Researcher: The target is an Arm DNA-binding domain-containing protein from Campylobacter.

Target sequence: MASFANDLALKKFTLKNKNREWVKDDGVKFLYVLAYKTQKETTKTFYFKYQESDEKRTTKQIRLGKYPSITLAEARAKALELERLRDRGEDLQLATAK

Starting minibinder: SLELEFIEQQNIMNNIFPILDVLEKFIDKREKELKEAEEEGDEEKAKEVQEIIKEARAEDNIVQKPFEVVDKRMDELEELMAQ

The two are predicted to dock like this:
Amino acid sequence: MASFANDLALKKFTLKNKNREWVKDDGVKFLYVLAYKTQKETTKTFYFKYQESDEKRTTKQIRLGKYPSITLAEARAKALELERLRDRGEDLQLATAK
Amino acid sequence: SLELEFIEQQNIMNNIFPILDVLEKFIDKREKELKEAEEEGDEEKAKEVQEIIKEARAEDNIVQKPFEVVDKRMDELEELMAQ
């Protein structure tokens, strides 16, 4: 899986012969970017990706917002807060709707 | 409410992503096989794998549509909730 260490690397990331690609943040464990083609350009959207504690080990994604309207620093802060809430057993989807 | 609709769209997206992920992994595996066949000079295998990739990419373009619909609605909801 491709990854990025900082804002410059994220900004320069491009798709190669794919409709979409997940890119992992080196900085925060559960923070990912989905890069994908839209009609006019490549869009980059931050997601918090985690596995639920269940027998199926279901992967869930929480949408954090579109880069660069949401900065990498802001996305990292949101992901760390969601990690804290997850550790307390809180409903992450309700927490992000605010 | 807007927040409830956003949660509903997010749940739909969580059902879409596993399908996209499986297809992506399938294509990645076949692309590795193609590269290996080309390196070995096995033209017959390379043609076979190329056709499999072509069909899988056509399927990927089809499943990309529902992703785009949900993604667009979530963008709209985020903008509305920010106001």
């Amino acid at each position: 899986m491709a990854s990025f260490a900082n804002d410059l690397a994220l900004k320069k990331f491009t798709l190669k012969n794919k409709n979409r690609e997940w890119v992992k943040d080196d900085g925060v464990k559960f923070l990912y970017v989905l890069a994908y083609k839209t009609q006019k350009e490549t869009t980059k959207t931050f997601y918090f990706k985690y596995q639920e504690s269940d027998e199926k080990r279901t992967t869930k994604q929480i949408r954090l917002g579109k880069y660069p309207s949401i900065t990498l620093a802001e996305a990292r802060a949101k992901a760390l807060e969601l990690e804290r809430l997850r550790d307390r057993g809180e409903d992450l989807q309700l927490a992000t709707a605010k | 409410s807007l927040e409830l609709e956003f949660i509903e769209q997010q749940n739909i997206m969580n059902n879409i992503f596993p399908i996209l992920d499986v297809l992506e992994k399938f294509i990645d595996k076949r692309e590795k096989e193609l590269k290996e066949a080309e390196e070995e000079g096995d033209e017959e295998k390379a043609k076979e794998v190329q056709e499999i990739i072509k069909e899988a990419r056509a399927e990927d373009n089809i499943v990309q549509k529902p992703f785009e619909v949900v993604d667009k609605r979530m963008d709209e909801l985020e903008e509305l909730m920010a106001q």

Every structure and every effect on binding here is a computed prediction, with nothing measured.

What happens with E to N at position 3, L to W at 20, N to Y at 61 and D to Y at 75 in the binder?

Modeller: That mutant is predicted to bind worse than the start, which stays the running best. Binder D75 forms salt bridges with target R63 and K66, whereas neutral Y75 only rests against K66. Y61 also gives up a hydrogen bond to target N19. These polar losses may outweigh the new contact between W20 and target Y36.

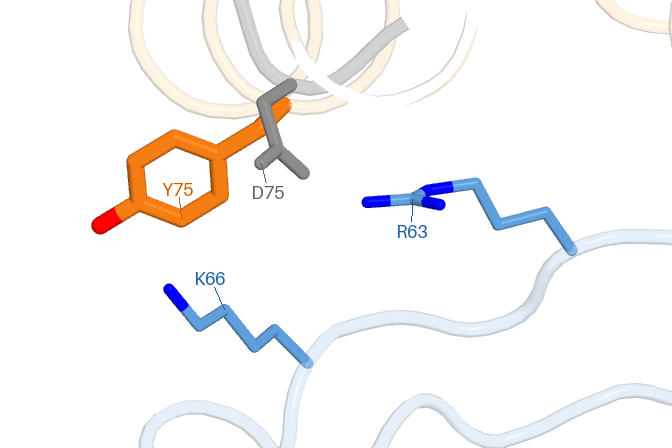
D to Y at position 75 beside target R63 and K66, with the old side chain gray, the new one orange and target residues blue. Only one of the repeated predictions is pictured each time, with dashes for its possible hydrogen bonds; some don't hold up in repeat predictions, and the text doesn't count them.

Researcher: How about E to Q at position 3, Q to N at 10, Q to N at 64 and D to T at 75?

Modeller: It scores about level with the start, so nothing is kept. Binder N10 trades packing against target I62 for a hydrogen bond to the Q61 backbone, and N64 still bonds to target R20. T75 replaces the salt bridges to target R63 and K66 with hydrogen bonds. Similar polar contacts may explain the tie.

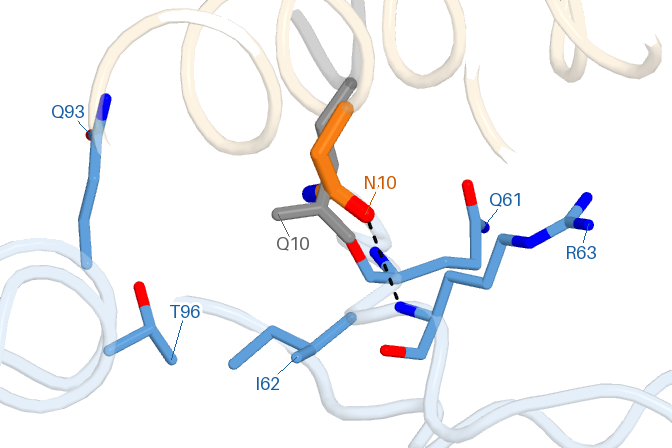
Q to N at position 10, with target Q61, I62, R63, Q93 and T96.

Researcher: And F to W at position 6, F to L at 17, D to W at 21 and E to F at 78?

Modeller: Predicted binding is far worse. Binder F17 lies against target W22, L34, Y47 and Q61, a largely nonpolar patch suited to an aromatic ring, and the smaller leucine no longer reaches L34. W21 loses the hydrogen bond to target W22, while W6 and F78 both leave target R63. Any of these could contribute.

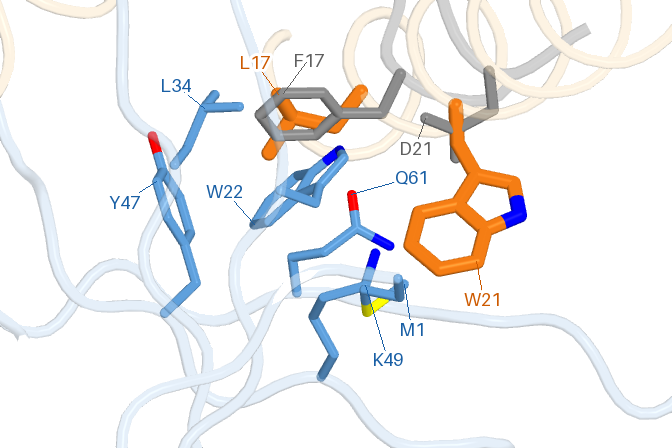
F to L at position 17 and D to W at 21, with target W22, L34, Y47 and Q61.

Researcher: What about E to L at both positions 24 and 78?

Modeller: The pair is predicted to diminish binding. Binder position 24 only grazes the target either way, but E78 has a salt bridge with target R63 that leucine cannot form. Losing that polar partner is the likelier cause.

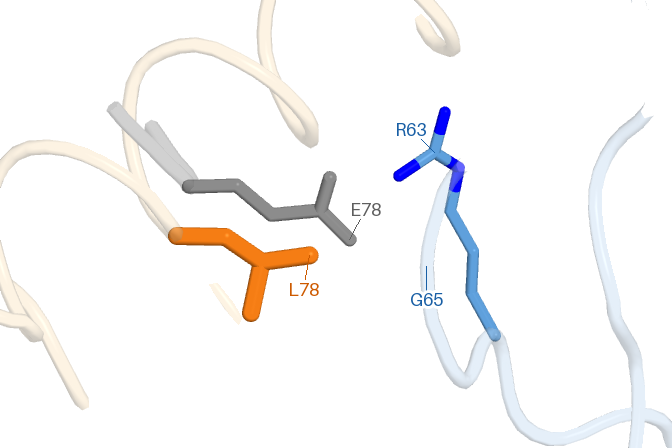
E to L at position 78, with target R63 and G65.

Researcher: Suppose we take L to N at position 23, E to S at 24, K to E at 29 and Q to N at 64?

Modeller: This mutant is predicted to bind better and becomes the running best, with all four mutations carried forward. The small hydroxyl side chain of binder S24 hydrogen-bonds to target R20, which the glutamate merely brushed. N64 retains its bond to R20, N23 just reaches that arginine, and position 29 stays off the interface. The added bond is a plausible reason, though no mutation is isolated.

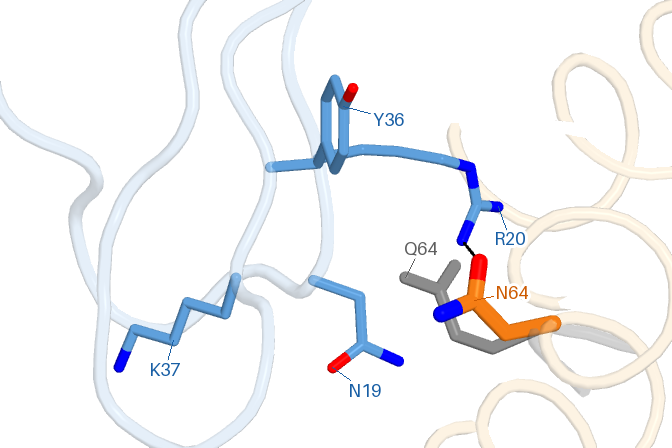
Q to N at position 64, with target N19, R20, Y36 and K37.

Researcher: On that design, what do L to W at position 20 and D to Q at 60 do?

Modeller: They score far below the running best. Binder W20 keeps its backbone hydrogen bond to target R20 and spreads onto L34 and Y36. Q60 loses the aspartate's salt bridge to R20 and hydrogen bond to target N19, and binder D71 comes away from Y36. The bulky ring may disturb its neighbors, but the mutations' effects can't be separated.

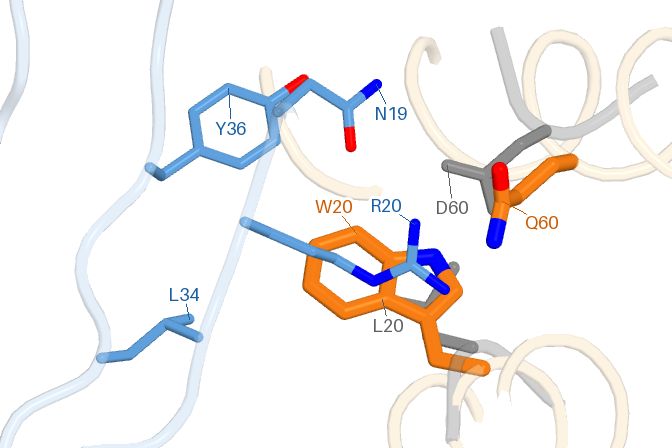
L to W at position 20 and D to Q at 60, with target N19, R20, L34 and Y36.

Researcher: What of N to H at position 14, D to V at 60, N to P at 61 and M to Q at 74?

Modeller: Predicted binding is about unchanged, and the running best stands. Binder H14 packs against target K60 and Q61 without the old hydrogen bond. V60 and P61 drop their predecessors' bonds to target N19, and the salt bridge to R20 goes too. New bonds from binder N23 to R20 and N64 to target Y36 may compensate. So D60 seems dispensable in this combination.

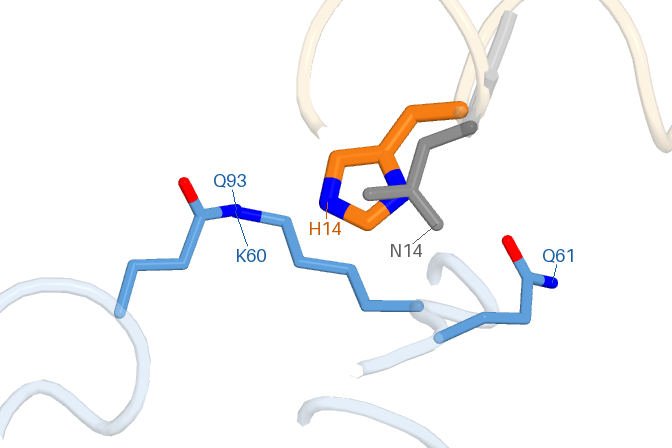
N to H at position 14, with target K60, Q61 and Q93.

Researcher: And E to P at position 3 with F to A at 17?

Modeller: That is predicted to bind worse. Binder P3 touches target A97 as the glutamate did, but A17 abandons target W22, L34 and Y47 and only skims Q61. A methyl group probably leaves too much of that patch uncovered.

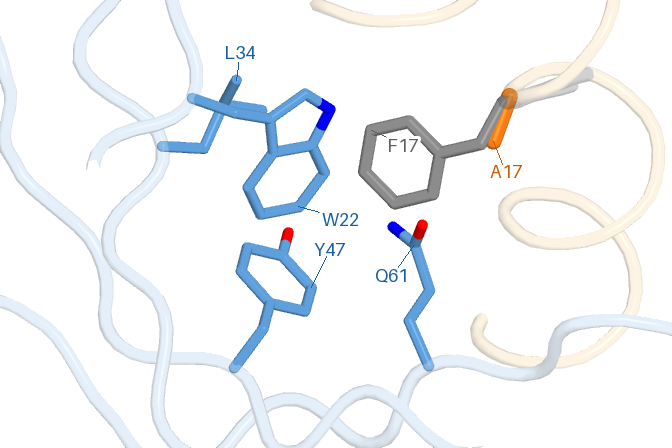
F to A at position 17, with target W22, L34, Y47 and Q61.

Researcher: How do I to L at position 7, F to W at 17, S to W at 24 and E to K at 78 fare?

Modeller: The mutant scores far below the running best. Binder W17 keeps the phenylalanine's partners and adds a hydrogen bond to target Q61. However, W24 loses the bond to target R20, and K78 replaces the salt bridge to target R63 with a bond to the T96 backbone. Binder F6 and Q10 also leave R63. Like charges repel, so the lysine may help unsettle this region.

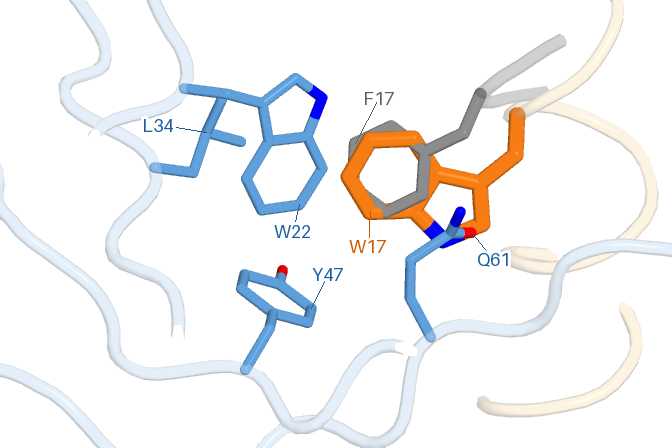
F to W at position 17, with target W22, L34, Y47 and Q61.

Researcher: What about E to K at position 3, F to K at 6, I to V at 7 and L to E at 20?

Modeller: Together they are predicted to diminish binding. Binder K6 leaves target R63, where the ring was packed, for T96 and A97, and the shorter V7 has little contact with target Q93 and A97. E20 gains a hydrogen bond to target Y36 while binder D71 loses its own. Weaker packing early in the first helix may be the cost.

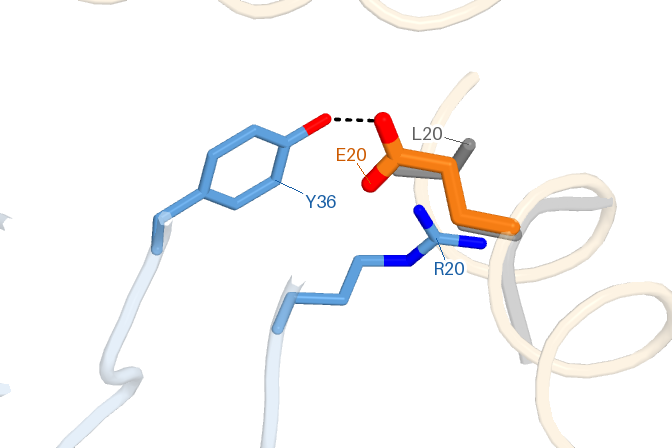
L to E at position 20, with target R20 and Y36.

Researcher: And F to W at position 17 with N to D at 64?

Modeller: This is predicted to bind far worse. Binder W17 again covers the nonpolar patch and bonds to target Q61. D64 gains a salt bridge with target R20 and a hydrogen bond to Y36, which binder D71 releases. The contacts look favorable overall and don't explain the drop. Tryptophan may fit the patch poorly despite touching it.

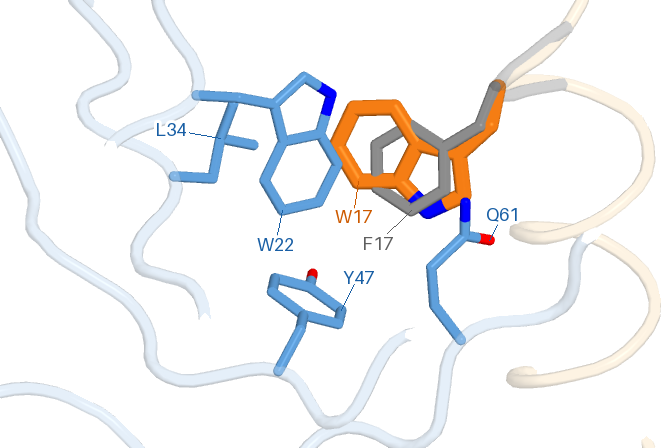
F to W at position 17, shown against target W22, L34, Y47 and Q61.

Researcher: What do E to L at position 68 and D to T at 75 give?

Modeller: They are predicted to boost binding, and both carry forward into a new running best. Binder E68 has no lasting target contact, while L68 sits lightly against target Y36 and K37. T75 hydrogen-bonds to target R63 and K66 in place of salt bridges, and binder F67 gains packing against target R20. Leucine may suit the tyrosine's edge better than a charge does, but neither mutation can claim the gain alone.

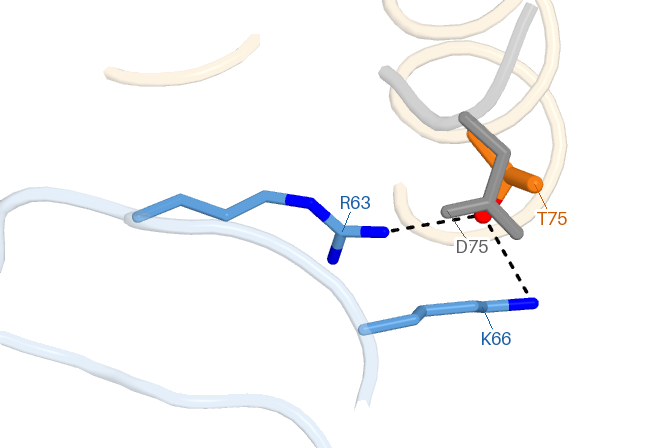
D to T at position 75, with target R63 and K66.

Researcher: From there, what about F to M at position 6, D to A at 28, F to Y at 67 and T to S at 75?

Modeller: Predicted binding falls sharply. Binder M6 loses contact with target R63, and A28 cannot form the salt bridge to target K18. Y67 stays on target L34 and Y36 but leaves R20, while S75 keeps its hydrogen bonds without packing against target K66. These scattered losses may add up.

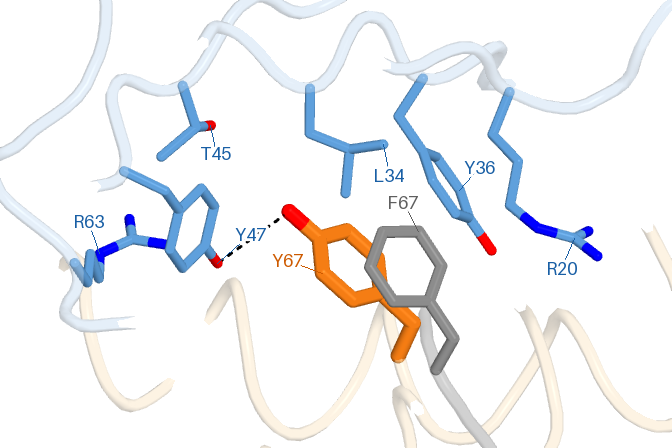
F to Y at position 67, with target R20, L34, Y36, T45, Y47 and R63.

Researcher: And E to D at position 3, I to L at 7, Q to N at 10 and E to D at 78?

Modeller: That scores about the same as the running best and isn't adopted. Binder D3 and L7 both touch target A97, N10 still bonds to the target R63 backbone, and D78 preserves the salt bridge to R63. Each mutation keeps similar chemistry, which probably explains the tolerance.

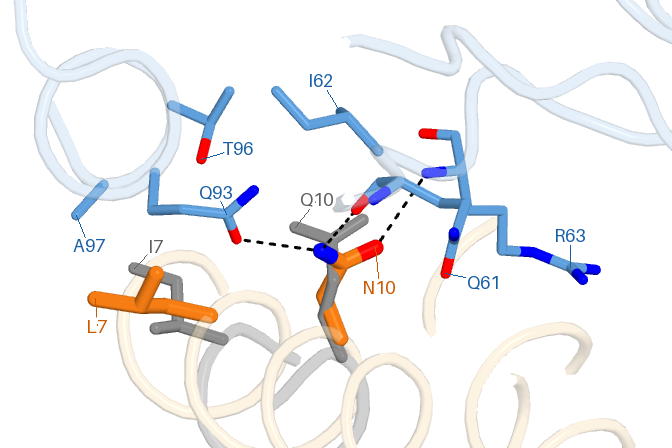
Q to N at position 10 and I to L at 7, with target Q61, I62, R63, Q93 and A97.

Researcher: What about E to D at position 3 with N to D at 64?

Modeller: The pair scores below the running best. Binder D64 again forms a salt bridge with target R20 and bonds to Y36, but the hydrogen bonds from binder D60 to target N19 and from D71 to Y36 disappear. Since D3 appeared in a level mutant, D64 is the likelier cause, perhaps by adding negative charge close to D60.

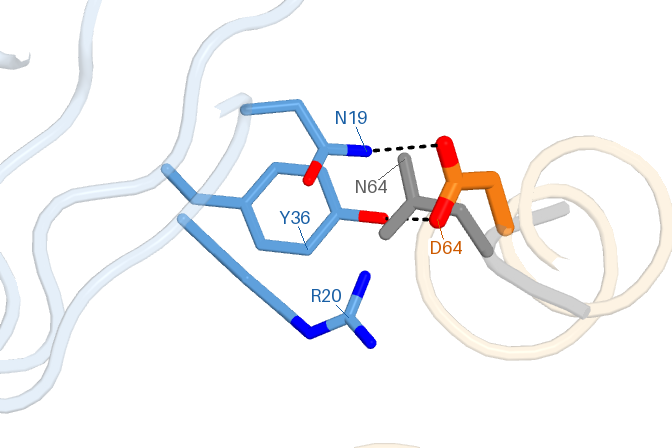
N to D at position 64, with target N19, R20 and Y36.

Researcher: How about N to T at position 11, F to S at 17, L to Q at 20 and D to W at 28?

Modeller: It is predicted to bind worse. Binder T11 and Q20 keep the earlier contacts with target Q93 and R20 respectively. S17 swaps all the ring's packing for a hydrogen bond to target Q61, and W28 loses the salt bridge to target K18. Those losses probably dominate.

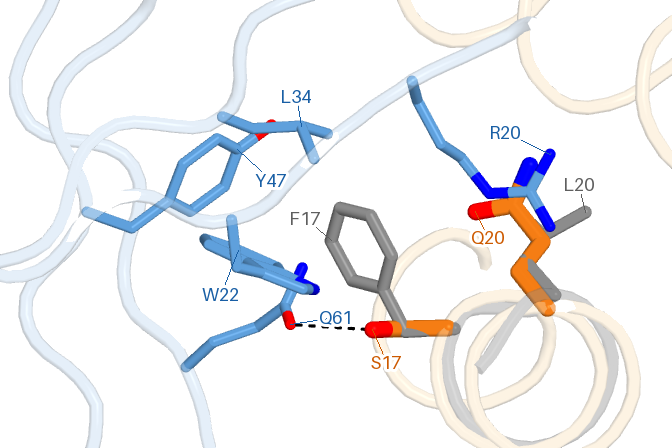
F to S at position 17 and L to Q at 20, with target R20, W22, L34, Y47 and Q61.

Researcher: And N to S at position 61 with E to Q at 78?

Modeller: Predicted binding stays about level, so the running best holds. Binder S61 maintains the hydrogen bond to target N19. Q78 replaces the salt bridge with hydrogen bonds to the side chain and backbone of target R63, suggesting that a polar partner is enough there.

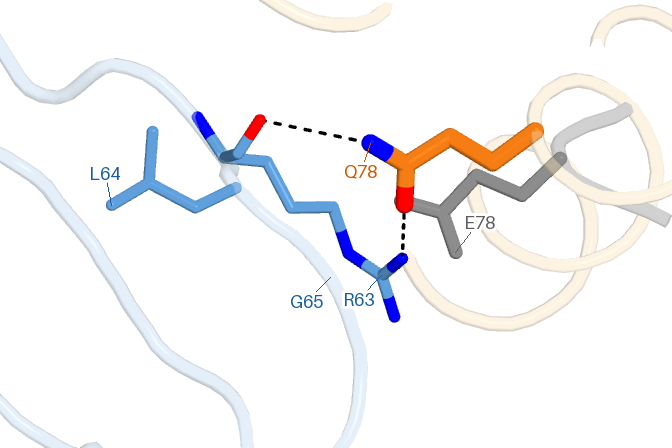
E to Q at position 78, with target R63, L64 and G65.

Researcher: Which design comes out best overall?

Modeller: The one carrying L to N at position 23, E to S at 24, K to E at 29, Q to N at 64, E to L at 68 and D to T at 75. It is predicted to bind better than the start, with a confidently modelled interface.

Final sequence: SLELEFIEQQNIMNNIFPILDVNSKFIDEREKELKEAEEEGDEEKAKEVQEIIKEARAEDNIVNKPFLVVDKRMTELEELMAQ

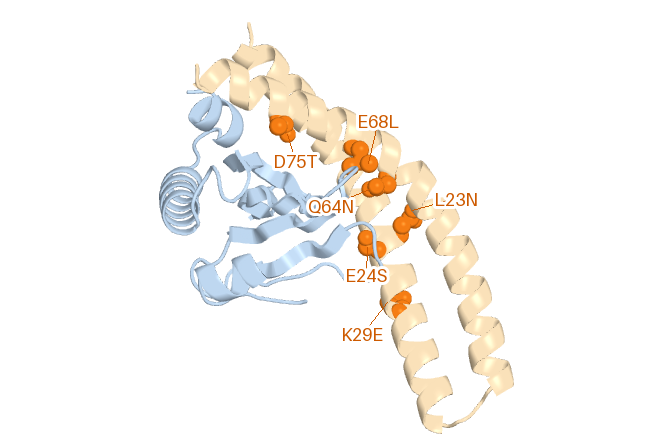
The final complex, with the target pale blue, the binder pale orange and side chains that differ from the start as orange spheres.

Researcher: So what does this target want from a binder?

Modeller: The predictions favor phenylalanine at binder position 17, against target W22, L34 and Y47. Every mutant with a smaller or larger residue there scores lower, though each carries other mutations. With the same caveat, they favor keeping F6 against target R63, L20 against R20, F67 against L34 and Y36, and D28 paired with K18.

Around the target's basic residues, they favor polar side chains that need not all be charged: S24 and N64 for R20, T75 for R63 and K66, and glutamate, aspartate or glutamine at 78 for R63. They lean against tryptophan at 17 or 20, aspartate at 64, and nonpolar or positive residues at 78, even where these bring new contacts.